Reading an antibody interface with a Bacillota carrier domain-containing protein

The target was a carrier domain-containing protein from Bacillota, possibly a single domain of it: MEELLEILQGMHPEIDFESCETLIDDDILDSFDIVSLISDISDAYDITIPADCITPENFNSASSLYALVERLQNGE

The starting binder was an antibody Fv: VH: EVKLVESGGGLVQPGGSLTLSCATSGFTFSTAWMYWVRQTPEKRLEWVAYIYPEDLYIYYSDAVKGRFTISRDNAKNTLFLQMSRLKSEDTAVYYCARQWRPDSIYWGQGTSVTVSS VL: DVVMTQTPLSLPVSLGDQASISCRSSQSVKDPLGSTNLHWYLQKPGQSPKLLIYKISNRASGVPDRFSGSGSGTDFTLKISRVEAEDLGVYFCSQDMFLDPGTFGGGTKLEIK

Folding the sequences together gives this model.
Amino acid sequence: MEELLEILQGMHPEIDFESCETLIDDDILDSFDIVSLISDISDAYDITIPADCITPENFNSASSLYALVERLQNGE
Amino acid sequence: EVKLVESGGGLVQPGGSLTLSCATSGFTFSTAWMYWVRQTPEKRLEWVAYIYPEDLYIYYSDAVKGRFTISRDNAKNTLFLQMSRLKSEDTAVYYCARQWRPDSIYWGQGTSVTVSS
Amino acid sequence: DVVMTQTPLSLPVSLGDQASISCRSSQSVKDPLGSTNLHWYLQKPGQSPKLLIYKISNRASGVPDRFSGSGSGTDFTLKISRVEAEDLGVYFCSQDMFLDPGTFGGGTKLEIK
């Protein structure tokens, strides 16, 4: 979780990622941000994010995104 | 300064093969999304293939799927397109491109491929 | 496949005129994250295409404000409020669905009449 927050804060230091639940819905992260984020997460957590997991439900908050990371680390 | 330089184009007969290269500099290649785009003699633009960092995602247009292979060598900052079973409709100028956040895709100058019997 | 239809194919203008180019998609171009990835490129003679407008209406870096993009749904428009000689060339619209290969319109040649 701390590593994920560091990645997000490195992209947008002005955003409180611990409290925001509308990162996609409010256009805080755009498609260019998502590309960079996927690359950084995949490297940091040694996972592959399937294309069909790239959804607002998974990317709207740091907590939902971390839940996705944990599922992928467990082979789900 | 971002630079993308394509090479390896030429004249080839139908059924032949070519490998295109794209030498890059001026950006972090290993984390970039890289694309091949082609422009036909009729001047239409077509996405050919793209490759995500660490080969996480690789996509091909239906026109080239099964015949072309995109790959990258991060140590040499070089993108490749292996083309096989070439057809006359593959005749085009092939551009190497990268996606750059937030506001542009950078295109090289192109390398010409002509498939003619 | 998403078909992008541009009109007109050729647009002759005098310098200083307003120009308007239409791009229509065969279906919605909203990606799975809700973004409309409709872009405009300009290819000047002898050059590769360069990004002009991204996501309907955002000007790329260095693009003059006489260029504007608009539209929604399947209908999109590029306008040039006052054409200059440096604006001549072929304009392409494009779409992508994020992680899927995109498609381009057939192009519109802006030329001096």
């Amino acid at each position: 979780m701390e590593e994920l927050l560091e990645i997000l804060q490195g992209m947008h230091p002005e955003i409180d990622f611990e409290s925001c639940e509308t990162l996609i819905d409010d256009d805080i992260l755009d498609s260019f941000d998502i590309v960079s984020l996927i690359s950084d997460i995949s490297d940091a957590y040694d996972i592959t994010i399937p294309a069909d997991c790239i959804t607002p439900e998974n990317f709207n908050s740091a907590s939902s995104l971390y839940a996705l990371v944990e599922r992928l680390q467990n082979g789900e | 300064e971002v630079k993308l330089v394509e090479s390896g184009g030429g004249l080839v007969q139908p059924g032949g093969s070519l490998t295109l290269s794209c030498a890059t500099s001026g950006f972090t290649f290993s984390t970039a999304w890289m694309y091949w785009v082609r422009q036909t003699p009729e001047k239409r633009l077509e996405w050919v293939a793209y490759i995500y960092p660490e080969d996480l995602y690789i996509y091909y247009s239906d026109a080239v799927k099964g015949r072309f292979t995109i790959s990258r060598d991060n140590a040499k900052n070089t993108l490749f397109l292996q083309m096989s079973r070439l057809k006359s409709e593959d005749t085009a100028v092939y551009y190497c491109a990268r996606q750059w956040r937030p506001d542009s895709i950078y295109w090289g100058q192109g390398t010409s491929v002509t498939v003619s019997s | 496949d998403v078909v992008m239809t541009q009109t007109p194919l050729s647009l002759p203008v005098s310098l200083g005129d307003q120009a308007s180019i239409s791009c229509r998609s065969s279906q919605s171009v909203k990606d799975p994250l809700g973004s409309t990835n409709l872009h405009w490129y300009l290819q000047k003679p002898g050059q590769s295409p360069k990004l002009l407008i991204y996501k309907i209406s955002n000007r790329a870096s260095g693009v003059p404000d006489r260029f504007s993009g608009s539209g929604s749904g399947t209908d999109f428009t590029l306008k040039i409020s006052r054409v200059e000689a440096e604006d001549l060339g072929v304009y392409f619209c494009s779409q992508d669905m994020f992680l899927d290969p995109g498609t381009f319109g057939g192009g519109t040649k802006l030329e001096i009449k």

The site was largely helical, with a hydrophobic stretch formed by target F32, I34, V35 and I38, and another around target I49, A51 and I54. Heavy-chain W33 and Y52 lay against target V35, heavy-chain Q99 and R101 met target F32, and heavy-chain Y57 reached target I49 and A51. Light-chain L33, F98 and L99 converged on target I54. Residues are numbered sequentially along each chain, not by an antibody scheme. Every structure and binding outcome here came from prediction, and none was measured.

1. Heavy-chain Y57N seemed to hurt predicted binding. In CDR-H2, the tyrosine had rested on target I49 and A51 and hydrogen-bonded to the I49 backbone. With asparagine, the binder could not be placed reliably, perhaps because a short polar side chain could not cover that nonpolar patch. The starting design remained the incumbent, the best design so far.

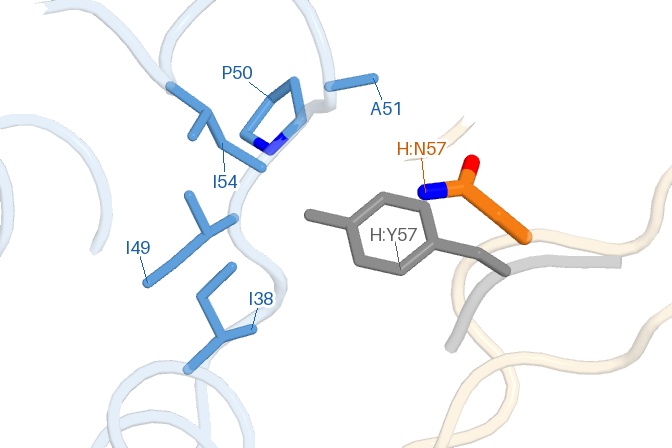
Heavy-chain Y57N is laid onto the earlier design's pose near target I49, A51 and I54, with the old side chain gray, the new one orange and target residues blue. The close-ups each come from a single predicted structure, whose polar contacts are dashed; a bond that most other predictions lack is treated as absent in the text.

2. Heavy-chain W100I was a predicted upgrade to binding. Both side chains only grazed target F32 from CDR-H3, so local contacts did not explain the gain. Elsewhere, heavy-chain Y57 picked up packing against target I38 and I54, suggesting an indirect effect on how the binder sat. This variant became the incumbent.

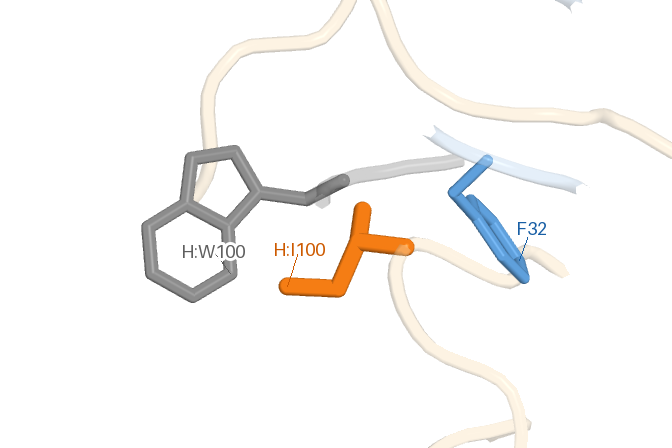
Heavy-chain W100I is shown beside target F32.

3. Heavy-chain Y57S + light-chain L33Y brought a large loss in computed affinity. The swaps removed the ring lying on target I38, A51 and I54 and enlarged a CDR-L1 leucine that had fitted against target I24, I34, I54 and T55. No dependable pose emerged. Lost packing, crowding or both could have been responsible.

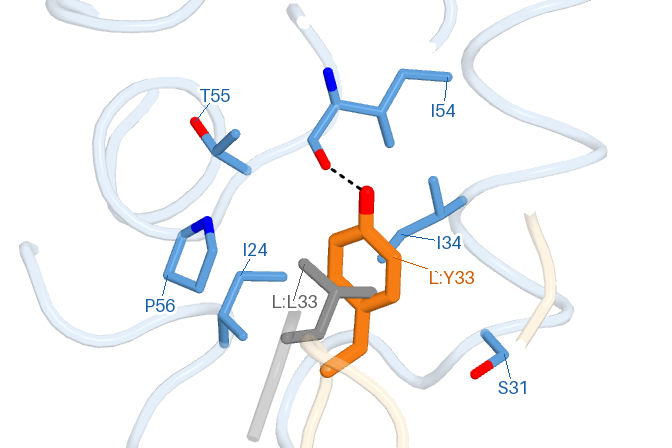
Light-chain L33Y is shown among target I24, I34, I54 and T55.

4. Taken alone, heavy-chain Y57F was predicted to bind about as tightly as the incumbent. Phenylalanine kept the contacts with target I38, A51 and I54 but lacked the hydroxyl for the backbone hydrogen bond. Heavy-chain P53 also lost target V35, and light-chain L99 lost target A51. The ring apparently mattered more than the hydrogen bond, though tyrosine was retained.

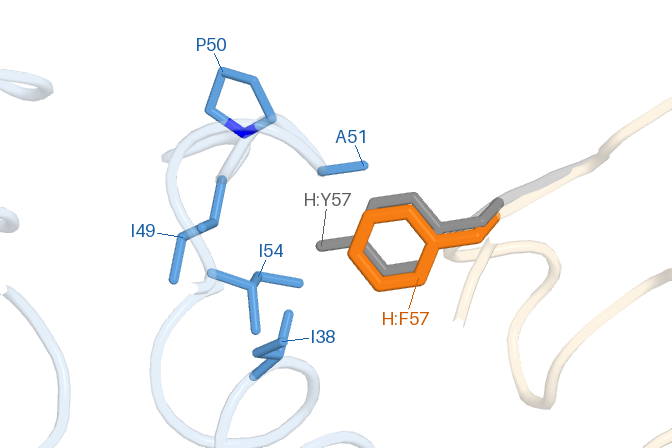
Heavy-chain Y57F is shown with target I38, I49, A51 and I54.

5. With heavy-chain I100E, modelled affinity was maintained. Glutamate merely brushed target F32, as isoleucine had. Tolerance of a charge suggested that this position was not a hydrophobic anchor. The incumbent kept isoleucine.

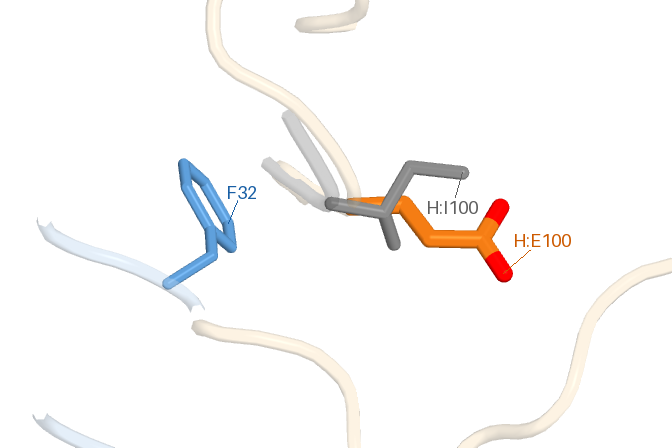
Heavy-chain I100E is shown next to target F32.

6. The complex bearing heavy-chain Y52E was predicted to be looser than the incumbent's. Glutamate in this CDR-H2 position still touched target V35, and heavy-chain R101 gained a salt bridge to target D30. However, heavy-chain W33, P53 and Y57 lost target S31, V35 and I54, respectively. The tyrosine, which stayed, may have supported the surrounding packing.

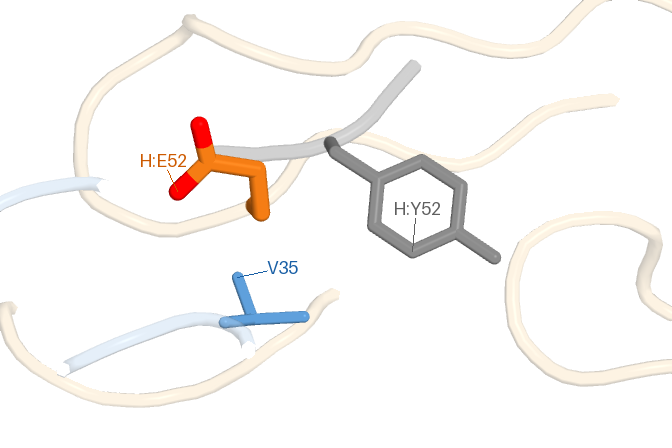
Heavy-chain Y52E is shown beside target V35.

7. Heavy-chain W33V+Y57I seemed to hurt predicted binding severely. The CDR-H1 tryptophan had spanned target S31, F32 and V35, while the tyrosine had covered the patch around target A51. Without them, the binder's placement was uncertain. Smaller branched hydrophobes apparently could not replace both aromatics, although neither swap was isolated.

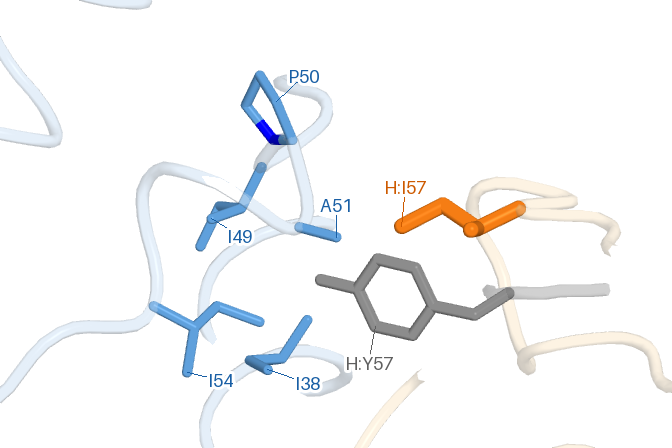
Heavy-chain Y57I is shown with target I38, I49, A51 and I54.

8. Heavy-chain E54D+S104D amounted to an upgrade in modelled binding. In CDR-H2, glutamate had scarcely met target S39, whereas the shorter aspartate hydrogen-bonded to it. Position 104 in CDR-H3 made no lasting target contact before or after. The new bond was a plausible contributor, but so was an effect on loop shape, and both swaps were carried forward.

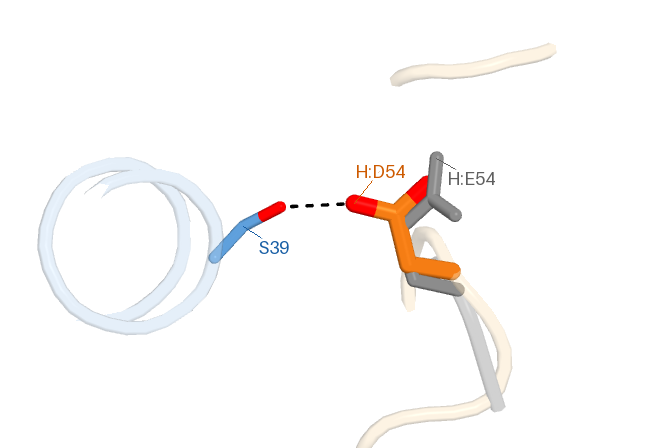
Heavy-chain E54D is shown beside target S39.

9. Heavy-chain Y57W+Y59W gave a loss in predicted affinity. Tryptophan at 57 still covered target I38, A51 and I54 without the backbone hydrogen bond, and position 59 lost its faint touch on target A51. Packing shifted elsewhere, with gains and losses, and the bond from heavy-chain D54 to target S39 disappeared. The added bulk may have displaced CDR-H2, and the pair was dropped.

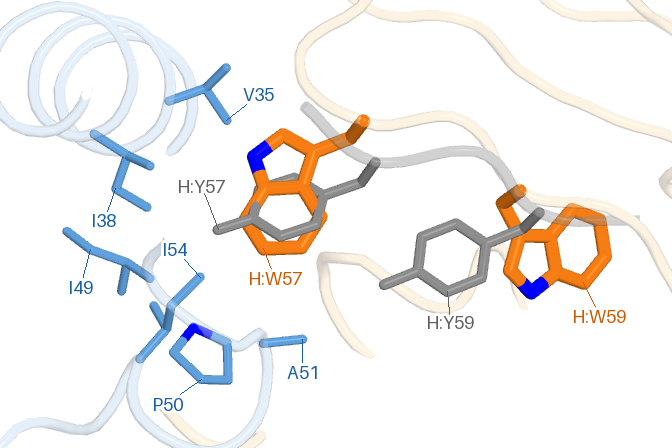
Heavy-chain Y57W+Y59W is shown near target V35, I38, I49, A51 and I54.

10. On its own, light-chain L99D was expected to bind less tightly than the incumbent. The CDR-L3 leucine had leaned on target I54, while aspartate found no stable partner. Light-chain F98 gained target I54 but lost target S31. A carboxylate probably suited this nonpolar spot poorly, and leucine stayed.

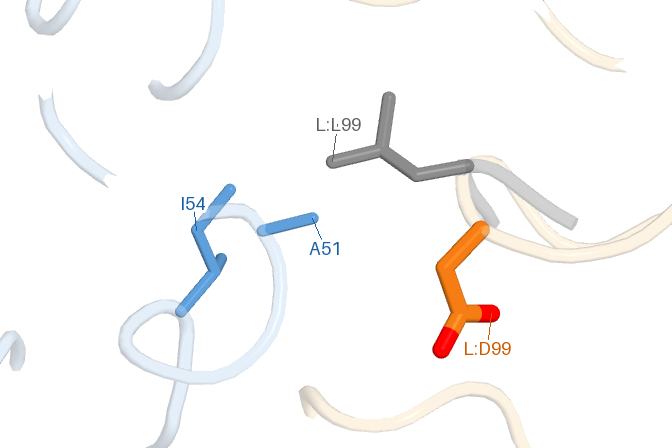
Light-chain L99D is shown with target A51 and I54.

11. With light-chain F98V, computed affinity worsened sharply. The CDR-L3 phenylalanine had bridged target S31 and V35, but valine reached only S31. Heavy-chain W33, P53 and Y57 also lost target S31, V35 and A51, respectively. The large ring therefore seemed to help seat both antibody chains.

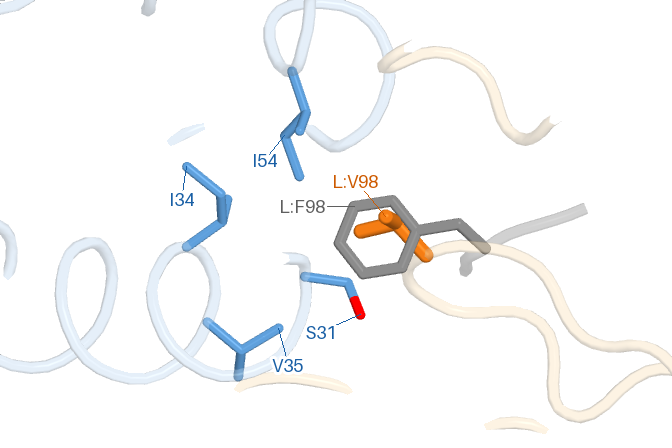
Light-chain F98V is shown among target S31, I34, V35 and I54.

12. The modelled complex bearing heavy-chain Y57A+R101N was likely far looser than the incumbent's. Alanine removed the tyrosine's ring and hydroxyl, and no trustworthy pose remained. The CDR-H3 arginine had only skimmed target F32. Earlier variants made the missing ring the natural suspect, but this pair could not settle the matter.

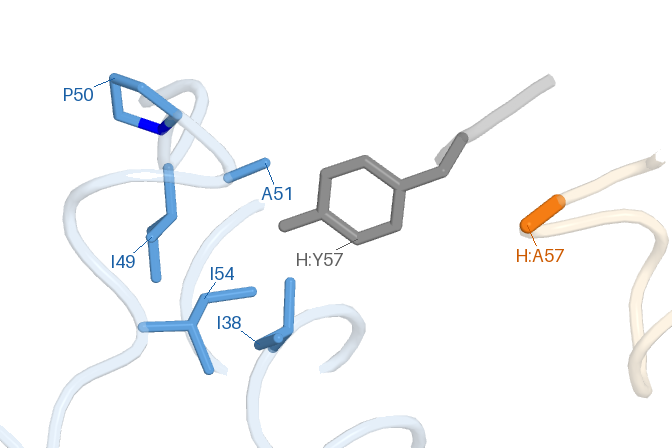
Heavy-chain Y57A is shown with target I38, I49, A51 and I54.

13. Heavy-chain I100W+D104S appeared to hurt predicted binding greatly. These swaps restored two starting residues and left the binding arrangement unresolved. Isoleucine had made only glancing contact with target F32, and aspartate had held no steady contact, so the interface did not explain so large a loss. Keeping heavy-chain D54 was evidently not enough, and CDR-H3 shape may have mattered.

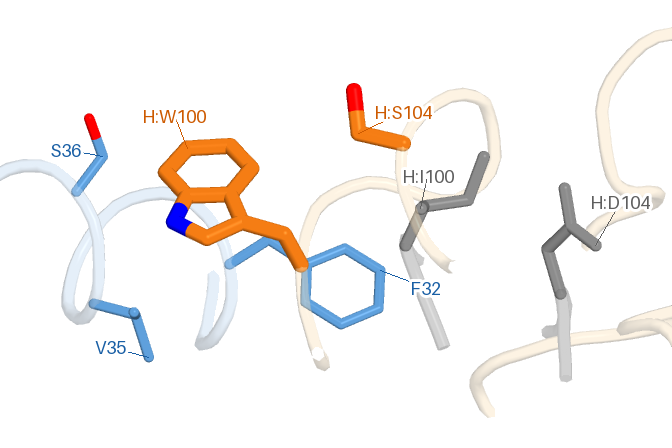
Heavy-chain I100W+D104S is shown near target F32, V35 and S36.

14. Heavy-chain P102L + light-chain L33N was a major downgrade to predicted binding. The CDR-H3 proline had pressed against target F32, and the light-chain leucine against target I24, I34, I54 and T55. The variant could not be positioned with confidence. A more flexible loop or a polar amide on a mostly hydrophobic surface could each have contributed.

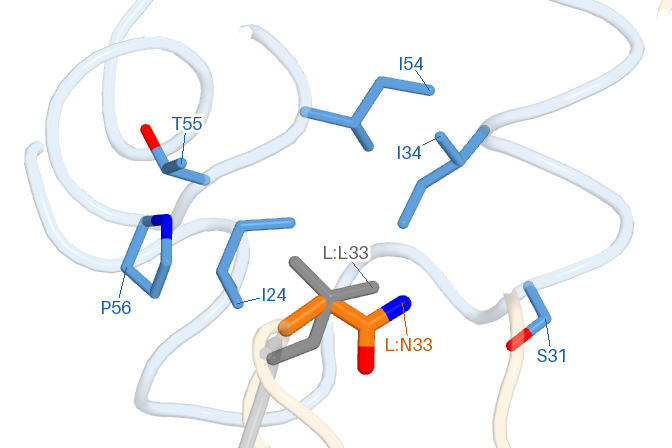
Light-chain L33N is shown among target I24, I34, I54 and T55.

15. Heavy-chain Q99G produced a steep loss in computed affinity. Glutamine had lain against target F32, and glycine gave up that contact, although light-chain F98 gained one with target I34. Removing the side chain may have both left a gap and loosened CDR-H3. The incumbent stood.

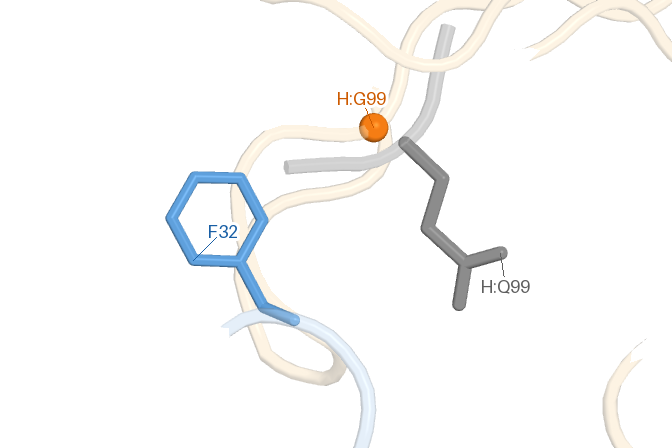
Heavy-chain Q99G is shown beside target F32.

16. By itself, light-chain P101I was predicted to bind more tightly than the incumbent. Neither residue at this CDR-L3 position touched the target consistently, and light-chain L33 lost its contact with target I34. The contacts thus left the gain unexplained, though replacing proline might have let the loop settle differently. The swap was kept.

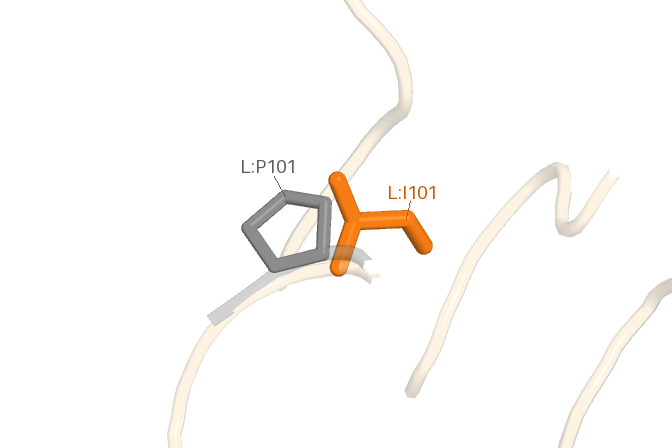
Light-chain P101I is shown with no target residue close enough to be drawn.

The best design overall carried heavy-chain E54D+W100I+S104D and light-chain P101I. It had a confidently modelled interface and was predicted to bind far better than the start. Its sequence was: VH: EVKLVESGGGLVQPGGSLTLSCATSGFTFSTAWMYWVRQTPEKRLEWVAYIYPDDLYIYYSDAVKGRFTISRDNAKNTLFLQMSRLKSEDTAVYYCARQIRPDDIYWGQGTSVTVSS VL: DVVMTQTPLSLPVSLGDQASISCRSSQSVKDPLGSTNLHWYLQKPGQSPKLLIYKISNRASGVPDRFSGSGSGTDFTLKISRVEAEDLGVYFCSQDMFLDIGTFGGGTKLEIK

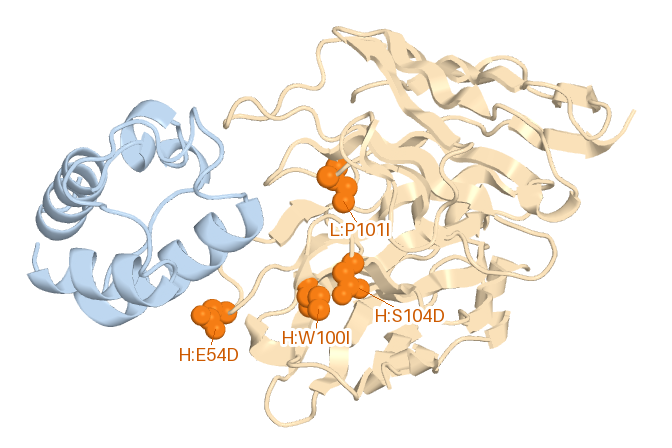
The whole final complex is shown with the target pale blue, the binder pale orange and the side chains that differ from the start as orange spheres.

The predictions favored aromatic and other nonpolar side chains over this target's hydrophobic surface. Heavy-chain 57 did best with tyrosine or phenylalanine against target I38, A51 and I54. Near target V35, light-chain F98 was preferred to valine and heavy-chain Y52 to glutamate. Single swaps also supported keeping heavy-chain Q99 on target F32 and light-chain L99 on target I54. Heavy-chain W33 and P102 and light-chain L33 supplied further packing, but were changed only in pairs.

Predicted gains came from positions with little or no initial contact: isoleucine over tryptophan at heavy-chain 100, where glutamate did about as well as isoleucine, aspartates together at heavy-chain 54 and 104, and isoleucine at light-chain 101. The predictions therefore favored tuning these supporting positions, while avoiding smaller side chains at the main contacts, acidic residues against target V35 or I54, and paired tryptophans at heavy-chain 57 and 59.